The target is a bacterial GNAT family N-acetyltransferase.

Target sequence: MSIRPARDGEAGFLSDLALRSKAHWGYDAEFLAACREELSLSGPELAGRRTAVAERDGRIVGFTTLEGEPPQGVLGMMFVDPDAIGQGVGRLLFTHVVETARALGFTRFTIDADPNAEPFYEAMGGVPAGRVPSGSIPGRTLTRYLRTIPE

Starting minibinder: MELLRIFYLRGRLDGVERDYALLILRDDDGERRAVVALAEEAEDVEAFLANLPEGYETDTDEFGDNWPGNFRF

This is the structural model for those sequences.
């Protein structure tokens, strides 16, 4: 299983993967429709968001983004194919974000986490650093996590 | 050892689906640690932490594989 940059033609597939991954937690169609635009990627934005994919046996099983400019970054998206949950994909993608951030000179990045992902980000060393409004769902708040980058 | 947070979740470890507790701790040196236990072992958190065996498995990397990466709205 390996990590590589996303290719321009993959934006539609990655957008669909994000929706399927989000749906895994039992969100209904109205909730998902409200998130659809924010979860959609376009081809031109993939490189600027430093979009990376996890690939196993020639198939994309997850992806993540690392956004912003040093020293402060944002882990904007991280999604794993529901069929690949429990196989180390999330950990591999997170490790890639940390290593990429270090190489680029970031000293830390934030994650605005779905409640279902809080155990994952805390297990990966994220520290709660406040609450922020959801970008898509009025009245919903998310936990903002902070991940520091050791030198 | 101080308990900062505890999550109760159903997960799969070594092919076995069980109820687990993920405990987020601060050790005596002020460092954050994560420990995975069976939920039943952590029913009395104070007793569990007081009797935490030396060398108890704290490798959350393998346990972290139980979560999907679907983590932005």

All structures and binding outcomes here come from computed models of the complex, not from measurements.

## Variant 1

What does Phe7Tyr + Asn66Gln + Pro68Thr do to the starting design? It is predicted to be neutral, so the start remains the running best. In the binder's first strand, Tyr7 adds a hydrogen bond to target Glu122 but leaves Glu118. Gln66 rests against target Ile85, while Thr68 trades packing against target Trp25 and Ile85 for a backbone hydrogen bond to Trp25 and contact with Val80. Binder Asp65 rearranges its hydrogen bonds, and Arg5 loses its salt bridge to target Glu118. Gains and losses seem to cancel.

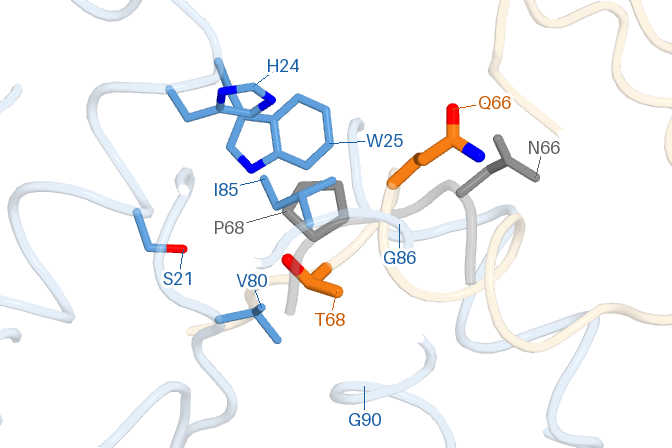
Pro68Thr and Asn66Gln, with old side chains gray and new ones orange, near target Trp25, Val80 and Ile85 in blue. The close-ups each come from a single predicted structure, whose polar contacts are dashed; the description keeps to bonds found in a majority of the models.

## Variant 2

How does Leu22Tyr + Ile24Lys fare in the second strand? It comes out behind in the prediction. Leu22 originally lies against target Pro119, and Ile24 against target Glu122. Lysine might seem a natural partner for that glutamate, but the model finds no reliable placement for this variant, so no such pairing can be claimed.

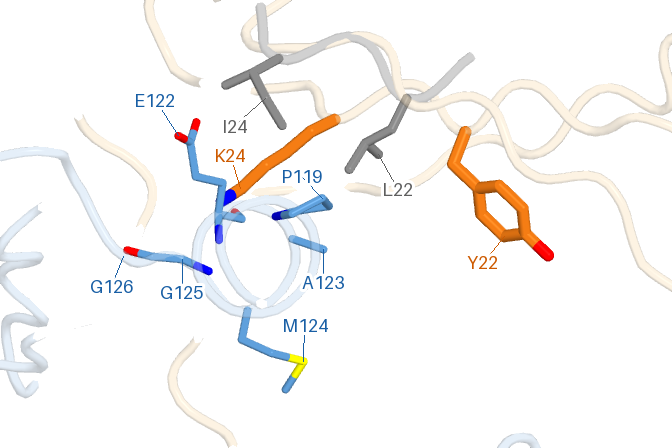
Leu22Tyr and Ile24Lys, overlaid on the earlier pose near target Pro119 and Glu122.

## Variant 3

What follows from Phe7Val + Leu22Trp + Thr60Tyr? The combination is computed to be unfavorable. In the running best, Phe7 and Leu22 share target Pro119, and Thr60 in the third helix hydrogen-bonds to the backbone of target Ala123. The new arrangement is uncertain, though resizing these side chains together may spoil their fit around the target helix.

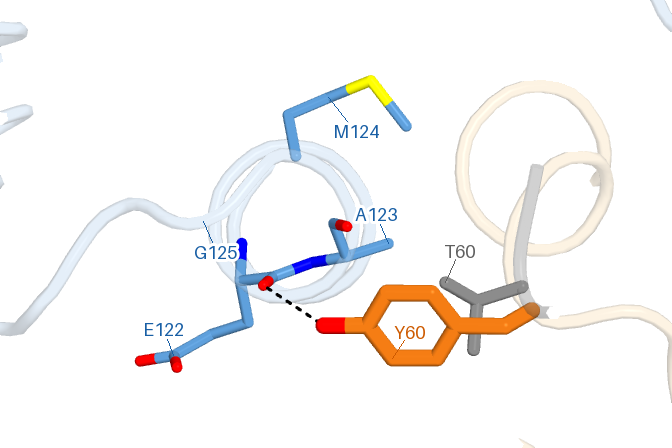
Thr60Tyr beside target Glu122, Ala123 and Met124.

## Variant 4

Does the all-hydrophobic exchange Leu22Phe + Pro68Leu + Phe71Met matter? It is disfavored by the calculation. Before the edits, Leu22 meets target Pro119, Pro68 meets target Trp25 and Ile85, and Phe71 only grazes the surface. The new contacts are unresolved, but staying nonpolar is evidently not enough.

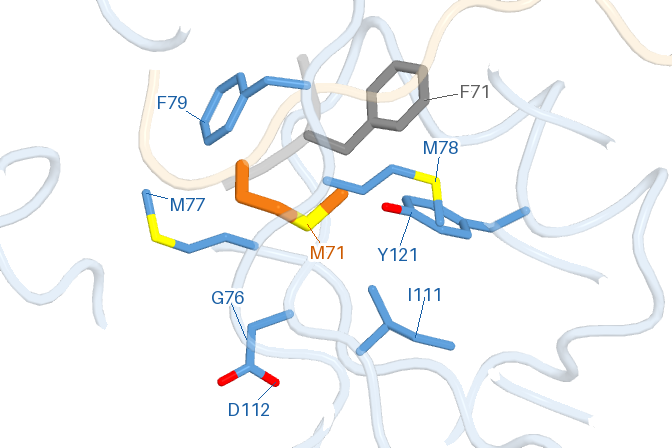
Phe71Met, overlaid on the earlier pose near target Met78, Phe79 and Asp112.

## Variant 5

What happens with Arg5Ala + Asp61Ala + Phe71Pro? The set is predicted to be deleterious. Arg5 had formed salt bridges with target Glu118 and Glu122 and a hydrogen bond to Tyr145, while binder Asp61 touched target Arg91. Alanine cannot replace the arginine's interactions, and proline restricts the loop backbone. Either could contribute, but there is no dependable structure to tell.

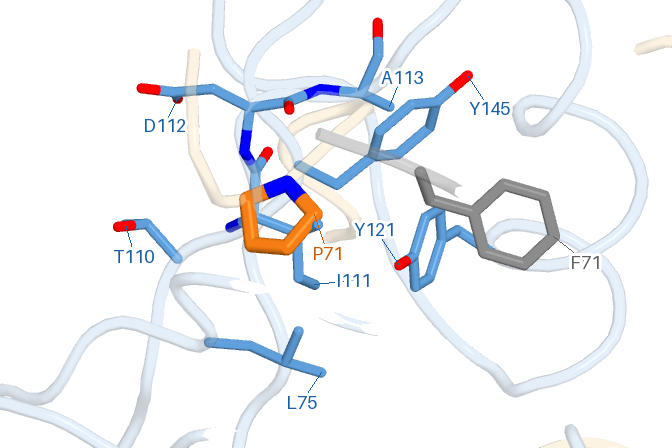
Phe71Pro, superimposed on the earlier pose near target Asp112 and Ala113.

## Variant 6

Where does Arg32Ser + Gly69Arg + Phe71Tyr land? It falls behind in the prediction. Arg32, in the third strand, had leaned on target Val127, while loop residues Gly69 and Phe71 only brushed the target. Serine's shorter reach or added bulk in the loop might be responsible, although the variant cannot be positioned with confidence.

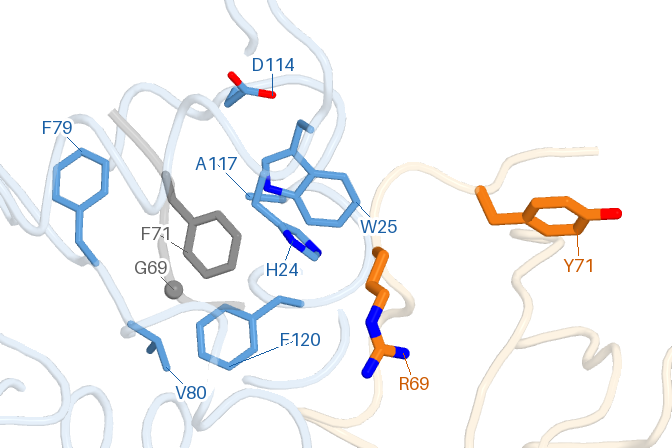
Phe71Tyr and Gly69Arg, overlaid on the earlier pose near target Trp25, Val80 and Phe120.

## Variant 7

How is Ile24Lys + Asn66Thr + Arg72Met judged? The calculation disfavors it. The edits replace Ile24 beside target Glu122, the lightly engaged Asn66, and Arg72 beside target Asp112. No trustworthy new contacts emerge. Lys24 also appeared in variant 2, but it has company each time and cannot be singled out.

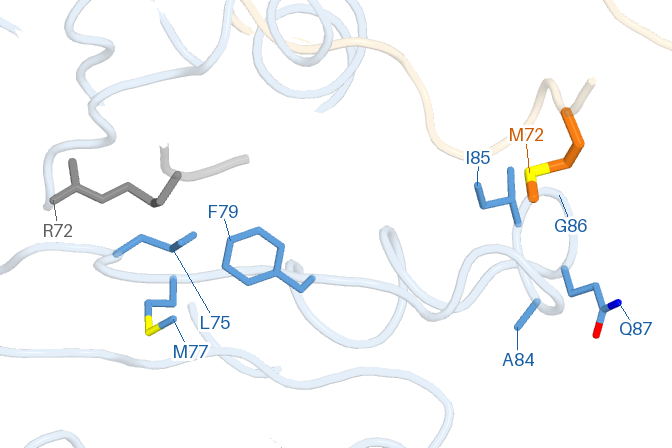
Arg72Met, superimposed on the earlier pose with target Met77, Phe79 and Ile85.

## Variant 8

What is the effect of Arg32Gly + Asp65Asn + Arg72Lys? It is computed to be unfavorable, with the binding geometry left unsettled. In the running best, Asp65 nestles against the target's Gly86 and Gly88 loop and forms a salt bridge with Arg91. Asparagine has a similar shape but lacks the charge for that bridge, and glycine may loosen the binder's third strand.

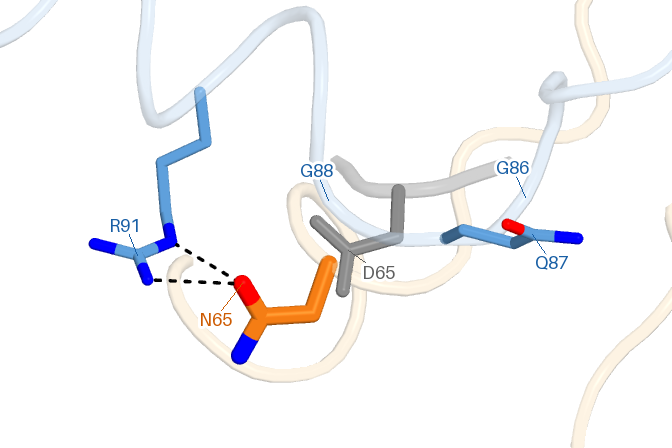
Asp65Asn beside target Gly86, Gly88 and Arg91.

## Variant 9

How does the design respond to Phe7Arg + Asp61Tyr + Pro68Arg? The change is predicted to be deleterious. Phe7 had covered target Pro119, Asp61 had met target Arg91, and Pro68 had touched target Trp25 and Ile85. Bringing charges to the nonpolar spots could be costly, though the modelled placement is too uncertain to show it.

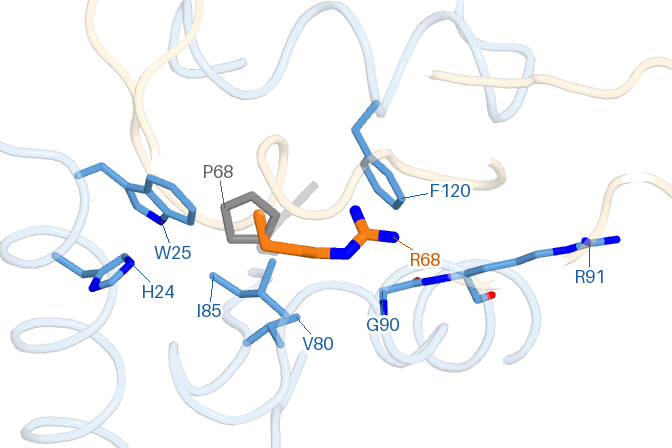
Pro68Arg among target Trp25, Val80 and Ile85.

## Variant 10

What about the polar pair Ile24Gln + Phe71Ser? It comes out behind in the prediction. Ile24 had rested on target Glu122, and Phe71 had skimmed the target around Met78 and Asp112. With no clear model of the new interface, these modest contacts do not explain the result.

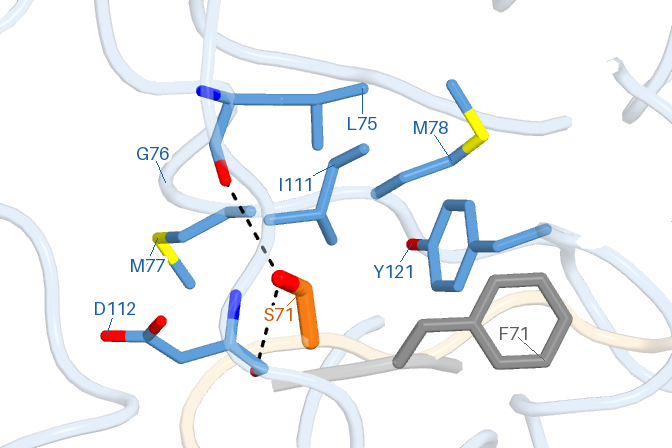
Phe71Ser near target Met77, Met78 and Asp112.

## Variant 11

What comes of Leu22Tyr + Asn66Asp + Arg72Asp? The variant is disfavored by the calculation, and its docking is ambiguous. Arg72 had been next to target Asp112, so an aspartate there might be repelled. The larger Tyr22 might also fit less well where leucine met target Pro119.

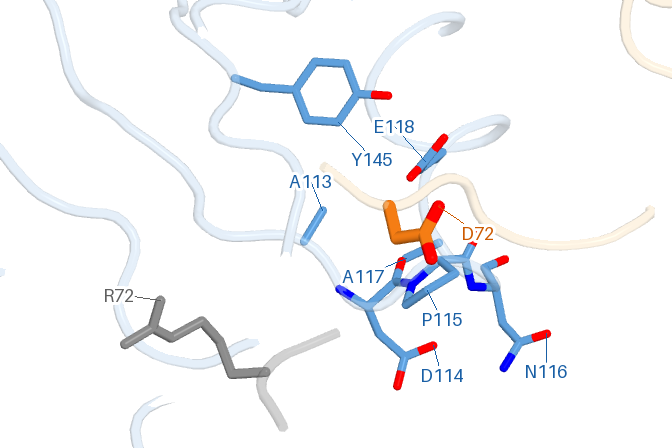
Arg72Asp, overlaid on the earlier pose near target Asp114, Asn116 and Glu118.

## Variant 12

How does Arg5Gln + Phe7Lys + Asp61Tyr compare with the running best? It is computed to be unfavorable. The edits remove the charge that paired with target Glu118 and Glu122, the ring over Pro119, and the acid beside Arg91. Whether binder Lys7 reaches either glutamate is unknown, since the complex is poorly defined.

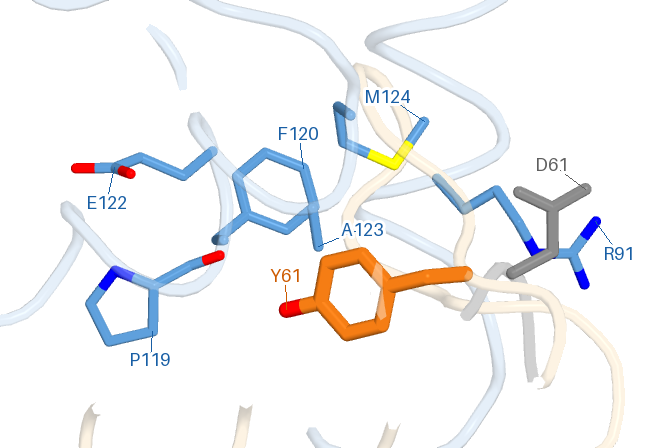
Asp61Tyr, superimposed on the earlier pose near target Arg91, Phe120 and Ala123.

## Variant 13

Which way does Arg5Tyr + Arg72Val + Phe73Leu move the design? It is predicted to be deleterious. The binder's tail had touched target Asp112 through Arg72 and target Glu38 through Phe73. The replacements cannot be located reliably, but once again position 5 lacks a positive charge for the target's glutamates, a plausible contributor.

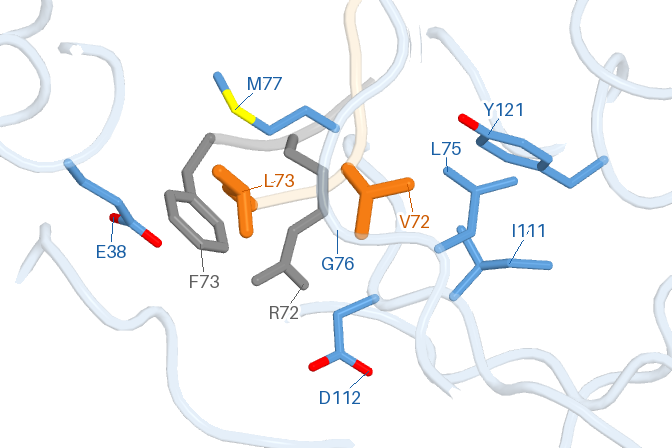
Phe73Leu and Arg72Val with target Glu38, Met77 and Asp112.

## Variant 14

What does Leu22Met + Pro68Tyr bring? It comes out about level in the prediction, and the start is still the running best. Flexible Met22 keeps leucine's contact with target Pro119 and also reaches Ala123. Tyr68 lies against target Val80 instead of Trp25 and Ile85, and binder Asn70 loses its backbone hydrogen bond to target Met78. Both positions appear to tolerate some change.

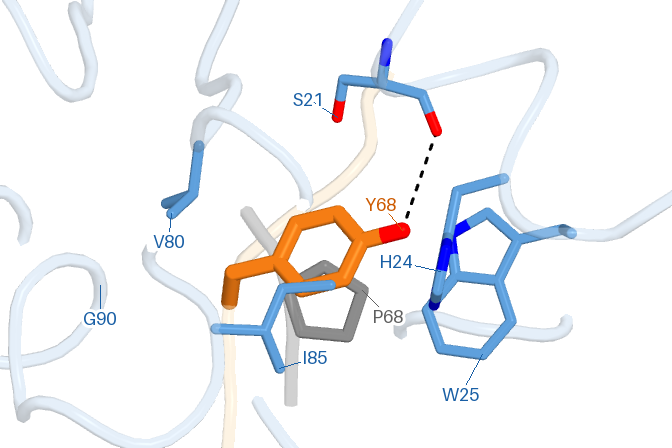
Pro68Tyr among target Trp25, Val80 and Ile85.

## Variant 15

What happens in the third helix with Glu62Arg + Gly64Leu? The pair comes out far ahead in the prediction and becomes the running best. Gly64 had only grazed target Phe120, whereas Leu64 presses against target Arg91 and Ala123. Position 62 has no persistent target contact before or after.

The binder also shifts. Its Ala34 meets target Ala123, Asp65 rearranges along the target's glycine-rich loop, and Asn70 releases target Met78. Leucine plausibly fills empty space and steadies the helix better than glycine, although the two edits are not tested separately.

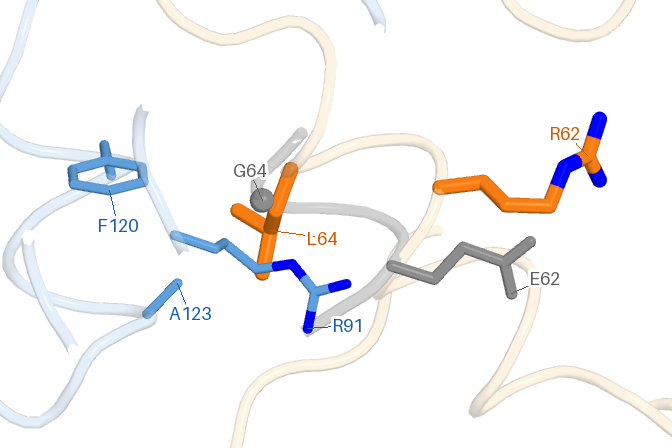
Gly64Leu and Glu62Arg with target Arg91, Phe120 and Ala123.

## Variant 16

With Arg62 and Leu64 carried forward, how does Arg5Lys + Phe7Tyr + Leu22Pro do? It is strongly disfavored by the calculation. The original residues all engaged the target helix bearing Glu118, Pro119 and Glu122, and no convincing pose remains. Proline in a strand removes a backbone hydrogen-bond donor, so a disturbed sheet is a reasonable suspicion, though the other edits may contribute.

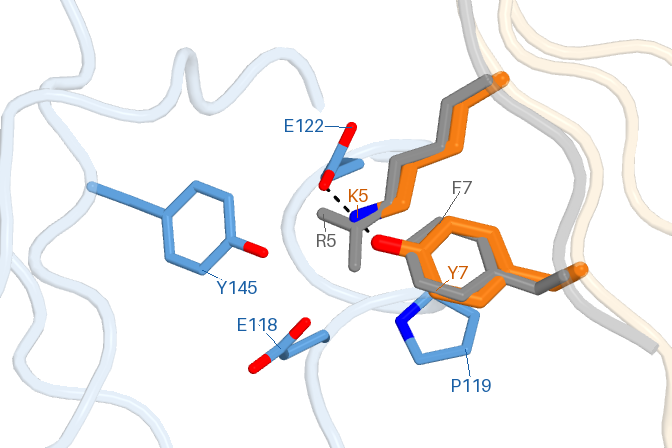
Phe7Tyr and Arg5Lys near target Glu118, Pro119 and Glu122.

## Variant 17

What is the verdict on Arg5Glu + Leu22Met? It is computed to be highly unfavorable. Where Arg5 had bridged to target Glu118 and Glu122, Glu5 puts a negative charge close to Glu122. Met22 touches target Pro119 and Ala123, just as in neutral variant 14, so charge repulsion is the likelier explanation.

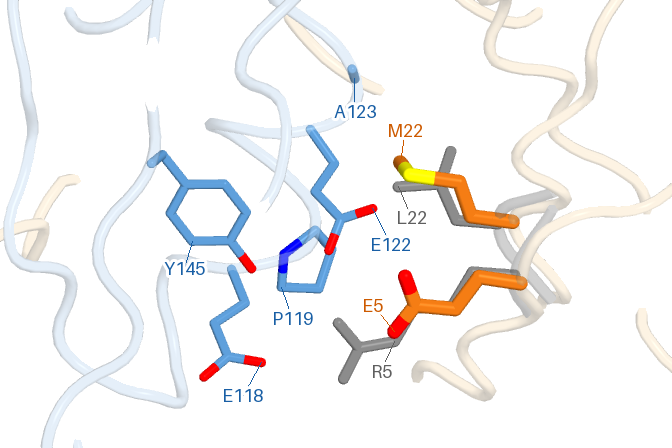
Arg5Glu and Leu22Met with target Glu118, Pro119, Glu122 and Ala123.

## Variant 18

How does Leu64Tyr + Asp65Glu + Phe71Lys turn out? It lands far behind in the prediction. The binder shifts, with Tyr64 lying against target Phe120, Ala123 and Met124 and giving up leucine's contact with Arg91. Glu65 retains aspartate's charge yet loses the salt bridge to target Arg91 and the backbone hydrogen bonds to Gly86 and Gly88.

Phe71, which in the running best covers target Pro119 and Phe120, gives way to a lysine without lasting contact. Binder Pro68 also leaves target Ile85. Any of these losses could matter.

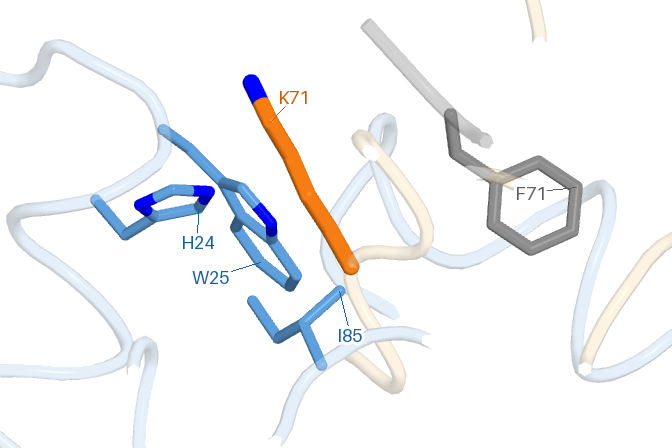
Phe71Lys near target His24, Trp25 and Ile85, with the old binder overlaid on the new pose.

## Variant 19

What do the aromatic swaps Phe7Tyr + Trp67Phe + Phe73Tyr do? They are predicted to be strongly beneficial, giving a new running best. Tyr7 stays on target Pro119 and Glu122 and adds a hydrogen bond to Glu122, while both it and binder Arg5 let go of target Glu118. The smaller Phe67 keeps tryptophan's contacts with target Trp25, Ala117 and Phe120 but drops Val80. Tyr73 lightly brushes target Asn116 and Pro119, where Phe73 had no stable contact.

The new hydrogen bond may help, but Tyr7 also made it in neutral variant 1. The contacts do not fully explain so large a gain, and the credit belongs to the set.

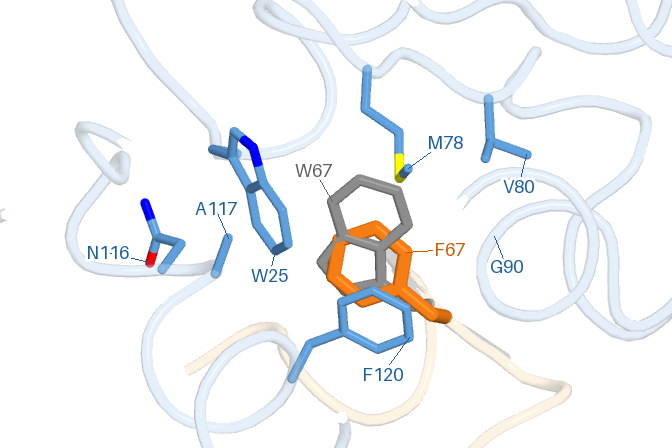
Trp67Phe among target Trp25, Val80, Ala117 and Phe120.

## What this target wants

The best design overall is variant 19, which carries Phe7Tyr + Glu62Arg + Gly64Leu + Trp67Phe + Phe73Tyr. It comes out far ahead of the start in the prediction, with a confidently modelled interface.

Final sequence: MELLRIYYLRGRLDGVERDYALLILRDDDGERRAVVALAEEAEDVEAFLANLPEGYETDTDRFLDNFPGNFRY

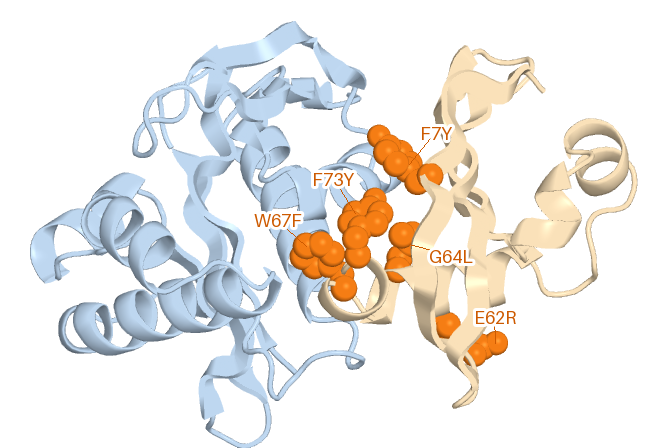
The whole final complex, with the target pale blue, the binder pale orange and side chains that differ from the start as orange spheres.

The predictions favor a binder that covers the target helix around Pro119, Phe120 and Ala123 with nonpolar surface. The binder's strands supply Tyr7, Leu9, Leu22, Ile24 and Ala34, and its third helix adds Leu64 between target Ala123 and Arg91. In the binder's loop, the rings of Phe67 and Phe71 span target Trp25 and Phe120, Pro68 reaches target Val80 and Ile85, and Arg72 hydrogen-bonds to the backbone of target His24.

Around that patch, the predictions favor complementary charges. Target Glu122 takes salt bridges from binder Arg5 and Arg32 and a hydrogen bond from Tyr7. Target Arg91 pairs with binder Asp61 and Asp65, the latter also holding target Gly88 through its backbone.

Because edits always come in groups, the cautions are inferences. The calculations argue against removing or reversing the positive charge at binder position 5, putting proline or a large ring at 22, introducing charge at 7, placing polar residues at 24, replacing Phe71, and altering the aspartates at 61 and 65.